Designing a nanobody against RimM

The target is the PRC barrel domain of ribosome maturation factor RimM from Clostridium botulinum.

Target sequence: EADTHYVVDLVGCMVYDSDNVELGKIFDVISTPSNDVYWIKEPKQLLIPVLKDIVLDINIDNKKIVIKPVRQW

Starting nanobody, numbered sequentially along the chain: QVQLVESGGGLVQAGGSLRLSCAASGRTDGIYAIGWFRQAPGKERESVAAILIKPDSTHYADSVKGRFTISRDNSKNTVYLQMNSLKPEDTAVYYCAAGDFRYIDYEDSYDYWGQGTQVTVSS

Predicted complex (target, then binder):
Amino acid sequence: EADTHYVVDLVGCMVYDSDNVELGKIFDVISTPSNDVYWIKEPKQLLIPVLKDIVLDINIDNKKIVIKPVRQW
Amino acid sequence: QVQLVESGGGLVQAGGSLRLSCAASGRTDGIYAIGWFRQAPGKERESVAAILIKPDSTHYADSVKGRFTISRDNSKNTVYLQMNSLKPEDTAVYYCAAGDFRYIDYEDSYDYWGQGTQVTVSS
Repeated sequence: EADTHYVVDLVGCMVYDSDNVELGKIFDVISTPSNDVYWIKEPKQLLIPVLKDIVLDINIDNKKIVIKPVRQW
Repeated sequence: QVQLVESGGGLVQAGGSLRLSCAASGRTDGIYAIGWFRQAPGKERESVAAILIKPDSTHYADSVKGRFTISRDNSKNTVYLQMNSLKPEDTAVYYCAAGDFRYIDYEDSYDYWGQGTQVTVSS
């Protein structure tokens, strides 16, 4: 399935905010009725809603995701 | 709108146990985390424990690991905090909080708060 394929590609990507602060690797992707949620488990648990104004860039080839700083959500 | 009601607080001797309950009502379809916070007199409010609704994961402050257990009722919108081996330093007002995203141990991540329940641990 397309969603299962994307989860495999996303798990392990490192997440940074747009200020270059490293937040942790995606441990799993949670499906909800409204949107997917990226779950970072280490070093600090963070739930990132997959919304266009929060998830700014996804680069699967480089294993890098950029998000809006949490304080700005 | 979500309403949270804490119960189960009281006076207990050191070494004793209490079980706090947090009952959620209203529109809970946007709640992904429920946490317990506490505030002792003259101190800042601090995270104690939190549980994600899905994927059913827990977090504990270092000061309570091994002594406190957060859990949730499968059939209800109720979260529990089992507090064992209580110490005088656990004395505080305990608050239940609910939120949808962000860091599960930051109070800024929680949009809905209960009124608090007093826990007093005597030596």

Every structure and change in binding here is computed, not measured.

1. Problem: Is F to Y at binder position 101, in CDR3, bad news for predicted binding? Solution: No, it's good news. The starting design has no reliable pose, whereas Y101 settles against target V37, L47, P49 and W73. Tyrosine keeps the ring and adds a hydroxyl, though this packing alone doesn't explain the gain. The variant becomes the parent sequence.

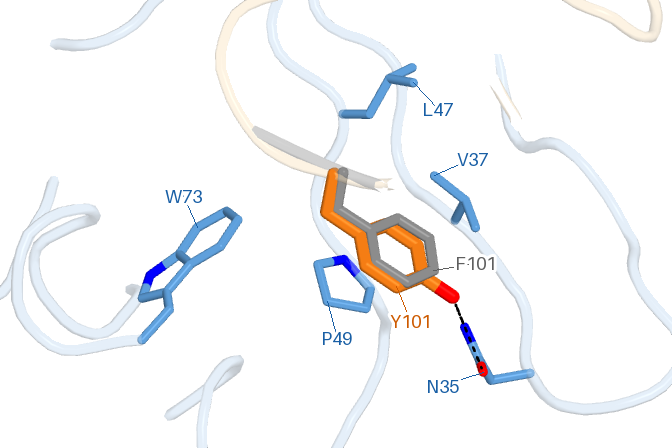
F to Y at position 101, with the old side chain gray, the new one orange, and target N35, V37, L47, P49 and W73 blue. Dashes in these pictures mark polar contacts in a single prediction; the discussion ignores those that don't recur across predictions.

2. Problem: Say what these binder substitutions together do to the interaction: Y to H at position 32, K to R at 54, Y to M at 103 and I to W at 104. Solution: They are predicted to loosen it greatly. In the parent sequence, Y32 (CDR1) touches target T32, K54 (CDR2) touches I30, and Y103 and I104 (CDR3) lie along the target's K44 to L46 stretch. The variant has no dependable pose, and no single substitution can be blamed.

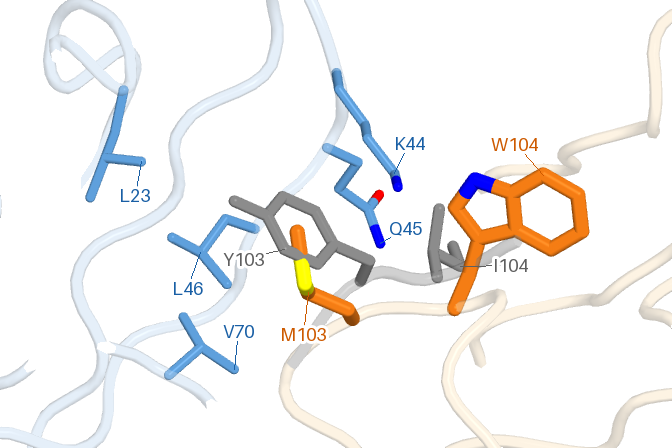
Y to M at 103 and I to W at 104, with target K44, Q45, L46 and V70.

3. Problem: Does Y to P at binder position 103 strengthen binding? Solution: No, predicted binding gets much weaker, and the pose becomes uncertain. Y103 rests against target K44, L46 and V70. Proline probably cannot cover that surface, and may distort the backbone beside binder I104, which hydrogen bonds to the backbone of target Q45.

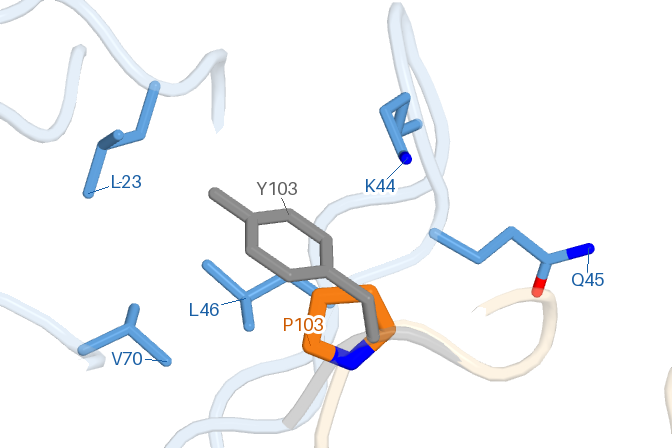
Y to P at 103, laid onto the parent's pose, with target K44, Q45, L46 and V70.

4. Problem: Is the variant with Y to M at position 101 predicted to be the better binder? Solution: No, predicted worse, with no convincing placement. Methionine is hydrophobic, but a flexible chain presumably replaces tyrosine's flat, hydroxyl-tipped ring poorly against target V37, L47, P49 and W73.

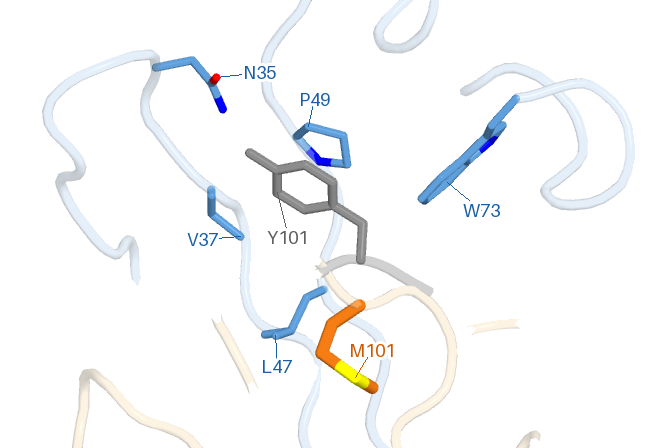
Y to M at 101, with target V37, L47, P49 and W73.

5. Problem: Is it bad news to combine L to Y at binder position 52, Y to L at 101, Y to G at 103 and I to V at 104? Solution: Yes, very bad news for predicted binding, and the pose is unresolved. Both tyrosines that anchor CDR3 are gone, while a larger residue replaces L52, which lies against target W39 and L47. Losing the rings is a plausible cause, but the effects cannot be separated.

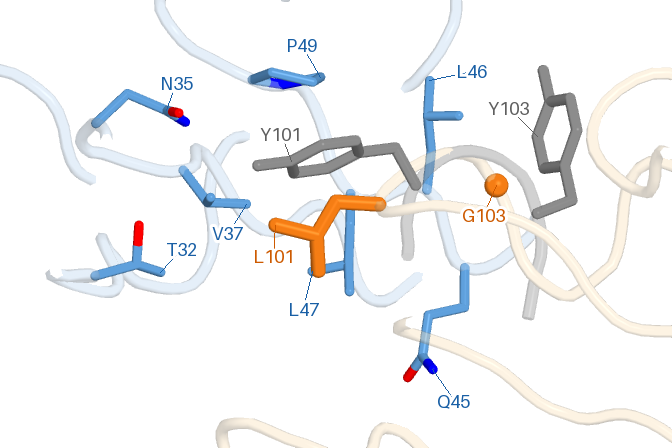
Y to L at 101 and Y to G at 103, with target V37, L46, L47 and P49.

6. Problem: Say what A to S at binder position 33, K to Y at 54, Y to F at 101 and Y to L at 103 do to the interaction. Solution: The modelled interaction loosens sharply, leaving no trustworthy pose. A33 has no consistent target contact, but the other residues all sit at the interface. Restoring F101 undoes the earlier gain and probably contributes, as may removing the ring beside target L46.

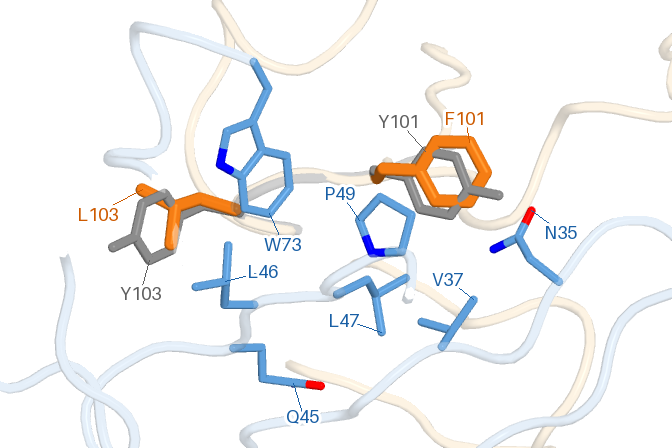
Y to F at 101 and Y to L at 103, with target V37, L46, L47 and W73.

7. Problem: Does Y to E at binder position 101 strengthen binding? Solution: No, computed binding gets far weaker, with no settled pose. Glutamate would bring a charge to the largely nonpolar patch of target V37, L47, P49 and W73, where shedding its surrounding water is likely costly.

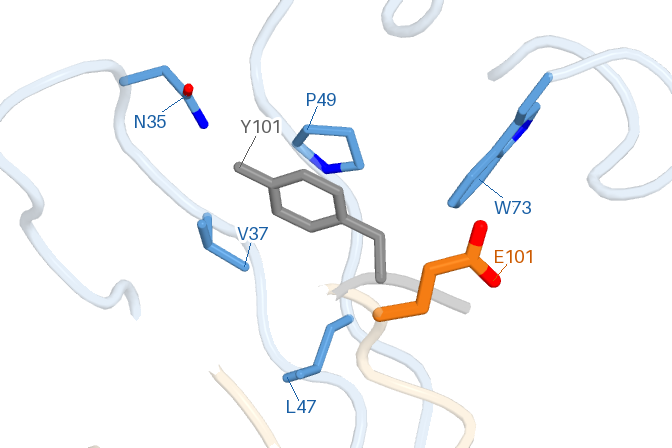
Y to E at 101, laid onto the parent's pose, with target V37, L47, P49 and W73.

8. Problem: Is the variant with Y to W at position 32, S to L at 57, D to G at 100 and Y to F at 103 predicted to be the better binder? Solution: No, predicted worse, and its placement is uncertain. Binder S57 touches target W39 and hydrogen bonds to Q45, which leucine's side chain cannot do. D100 only grazes target L47, and F103 retains a ring, but no individual effect is isolated.

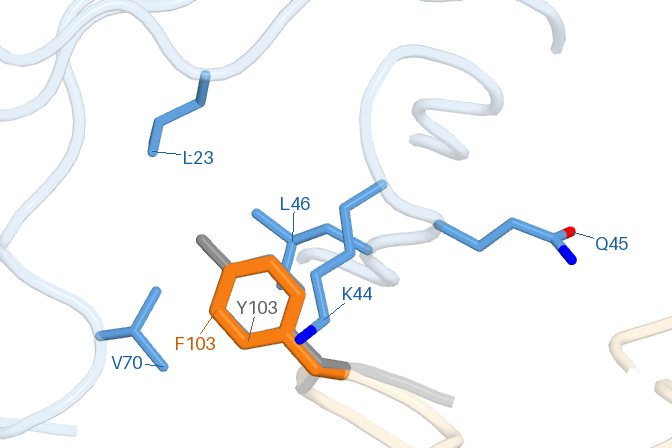
Y to F at 103, with target K44, L46 and V70.

9. Problem: Might Y to A at binder position 101 be bad news for binding? Solution: Yes, the predicted loss is large, and no reliable pose remains. A methyl group presumably leaves bare the patch that tyrosine covers between target V37 and W73.

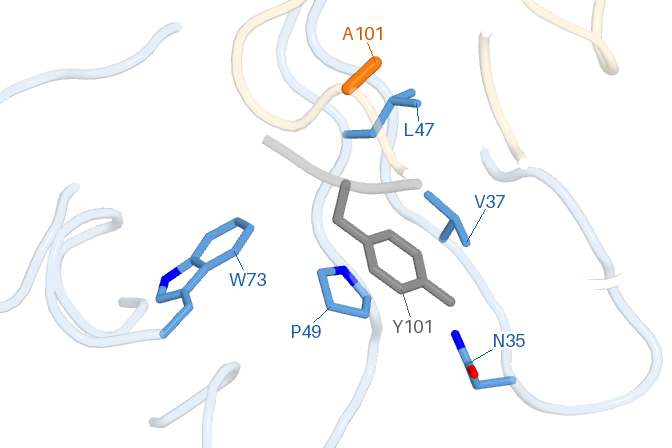
Y to A at 101, laid onto the parent's pose, with target V37, L47, P49 and W73.

10. Problem: Say what Y to M at binder position 32 does to the interaction. Solution: It is predicted to tighten it greatly. Y32 touches only target T32, whereas M32 also reaches I30 and V37. A long, flexible chain seems to fit this surface better than a rigid ring. Binder I104 also gains contact with target L47. This variant is the new parent sequence.

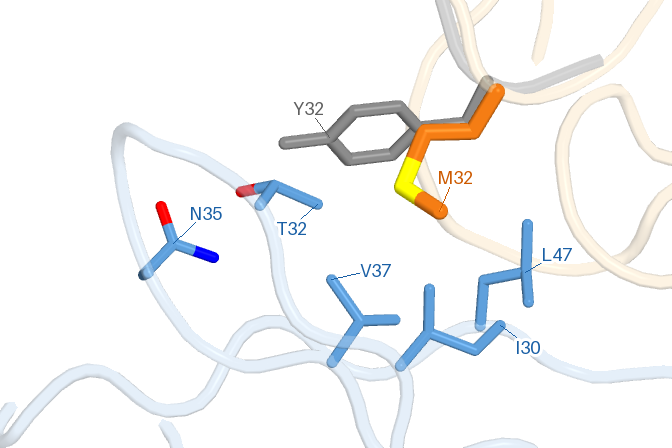
Y to M at 32, with target I30, T32, V37 and L47.

11. Problem: Does K to R at binder position 54 strengthen binding? Solution: No, predicted binding stays about the same. Both side chains lean on target I30. Arginine lacks lysine's hydrogen bond to the backbone of target S31, suggesting that this bond matters little. The parent sequence keeps K54.

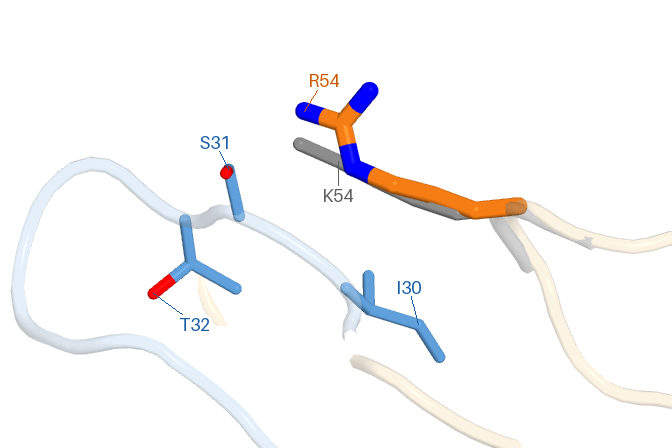
K to R at 54, with target I30 and S31.

12. Problem: Is the variant with M to N at position 32 predicted to be the better binder? Solution: No, predicted far worse, without a credible pose. Asparagine is shorter and carries its polar amide near the backbone, so it probably cannot span target I30, T32 and V37 as methionine does.

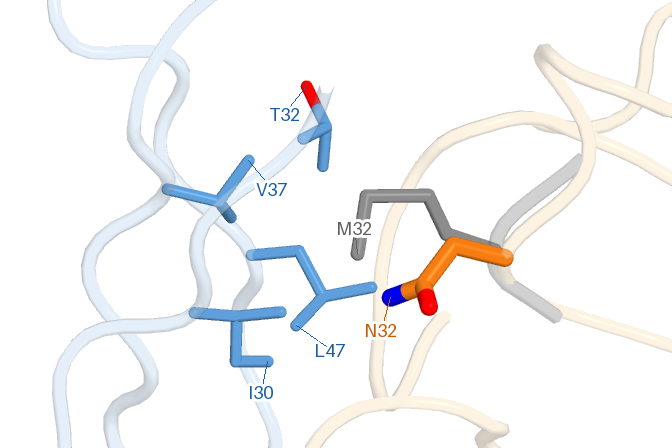
M to N at 32, laid onto the parent's pose, with target I30, T32 and V37.

13. Problem: Are M to F at binder position 32, S to L at 57, T to Q at 58 and Y to W at 106 together bad news? Solution: Yes, expected binding falls steeply, and the pose is undetermined. A ring returns to position 32, and S57's side-chain hydrogen bond to target Q45 is no longer possible. Either could hurt, as could altering T58, whose backbone bonds to target Q45, or Y106, which touches target K44.

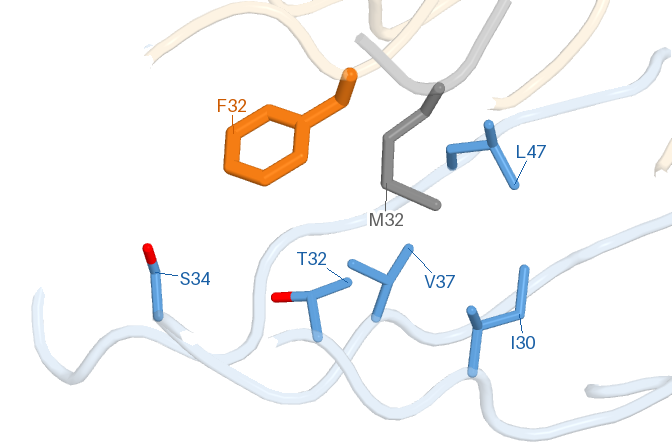
M to F at 32, with target I30, T32 and V37.

14. Problem: Say what P to V at binder position 55, R to G at 102, I to V at 104 and Y to E at 106 do to the interaction. Solution: They tighten the predicted interaction. E106 forms a salt bridge with target K44, where tyrosine only packed, and V55 keeps proline's contacts with target I30 and W39. G102 and V104 preserve backbone hydrogen bonds to target L47 and Q45, respectively. Position 102 gives up packing on target V70 and W73, position 104 no longer touches L47, and binder K54 loses its bond to target S31. The salt bridge may outweigh these losses, but is never tested alone. All four substitutions enter the parent sequence.

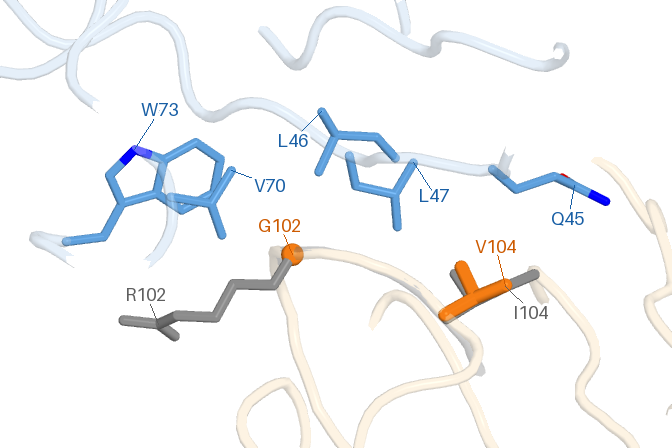
R to G at 102 and I to V at 104, with target Q45, L47, V70 and W73.

15. Problem: Does K to Q at binder position 54 strengthen binding? Solution: No, modelled binding is essentially unchanged. Glutamine lies against target I30 as lysine does, so positive charge seems unnecessary here. K54 stays.

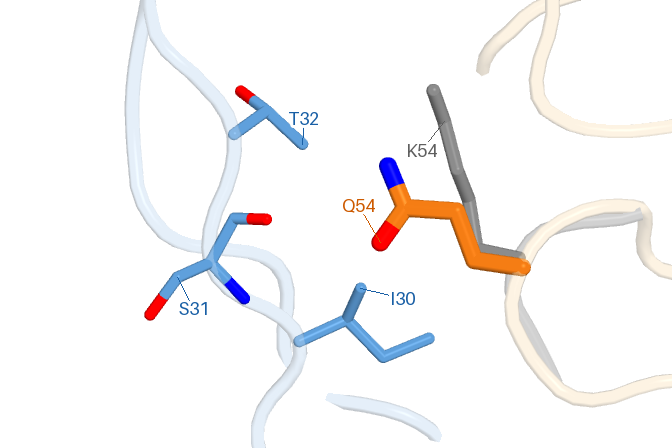
K to Q at 54, with target I30, S31 and T32.

16. Problem: Is the variant with M to Q at position 32 predicted to be the better binder? Solution: No, predicted comparable. M32 packs against target I30, T32 and V37, while Q32 only brushes I30, T32 and L47, so the contacts don't explain the tie. Glutamine resembles methionine in length and flexibility, which may matter more than hydrophobicity. M32 stays.

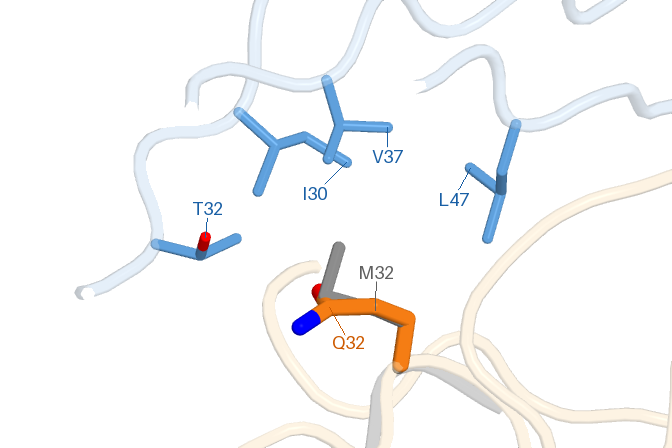
M to Q at 32, with target I30, T32, V37 and L47.

The best design is variant 14, which has a confidently modelled interface and is predicted to bind far better than the start.

Final sequence: QVQLVESGGGLVQAGGSLRLSCAASGRTDGIMAIGWFRQAPGKERESVAAILIKVDSTHYADSVKGRFTISRDNSKNTVYLQMNSLKPEDTAVYYCAAGDYGYVDEEDSYDYWGQGTQVTVSS

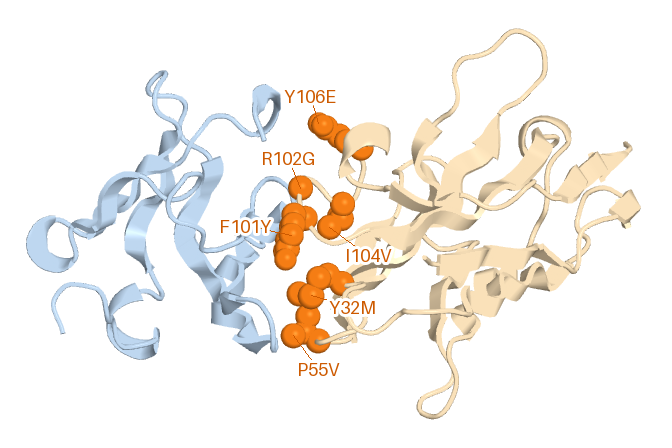
The final complex, with the target pale blue, the binder pale orange, and side chains that differ from the start as orange spheres.

The predictions favor a CDR3 anchored by two tyrosines. Binder Y101 covers target V37, P49 and W73, and in the final design hydrogen bonds to N35, which may explain its advantage over phenylalanine. Binder Y103 covers target K44, L46 and V70. The backbones at binder positions 102 and 104 pair with target L47 and Q45, and acidic residues at binder 105 and 106 form salt bridges with target K44.

In CDR1, the predictions favor a long, flexible side chain at position 32, either methionine or glutamine. In CDR2, the best design keeps hydrophobic L52 and V55 against target W39, with S57 and T58 hydrogen bonding to target Q45, though none is tested alone. Binder position 54 accepts lysine, arginine or glutamine.

The predictions argue against F, M, E or A at binder position 101, proline at 103, and asparagine or tyrosine at 32. Other rings at 32 and leucine at 57 are suspect, but appear only in combinations.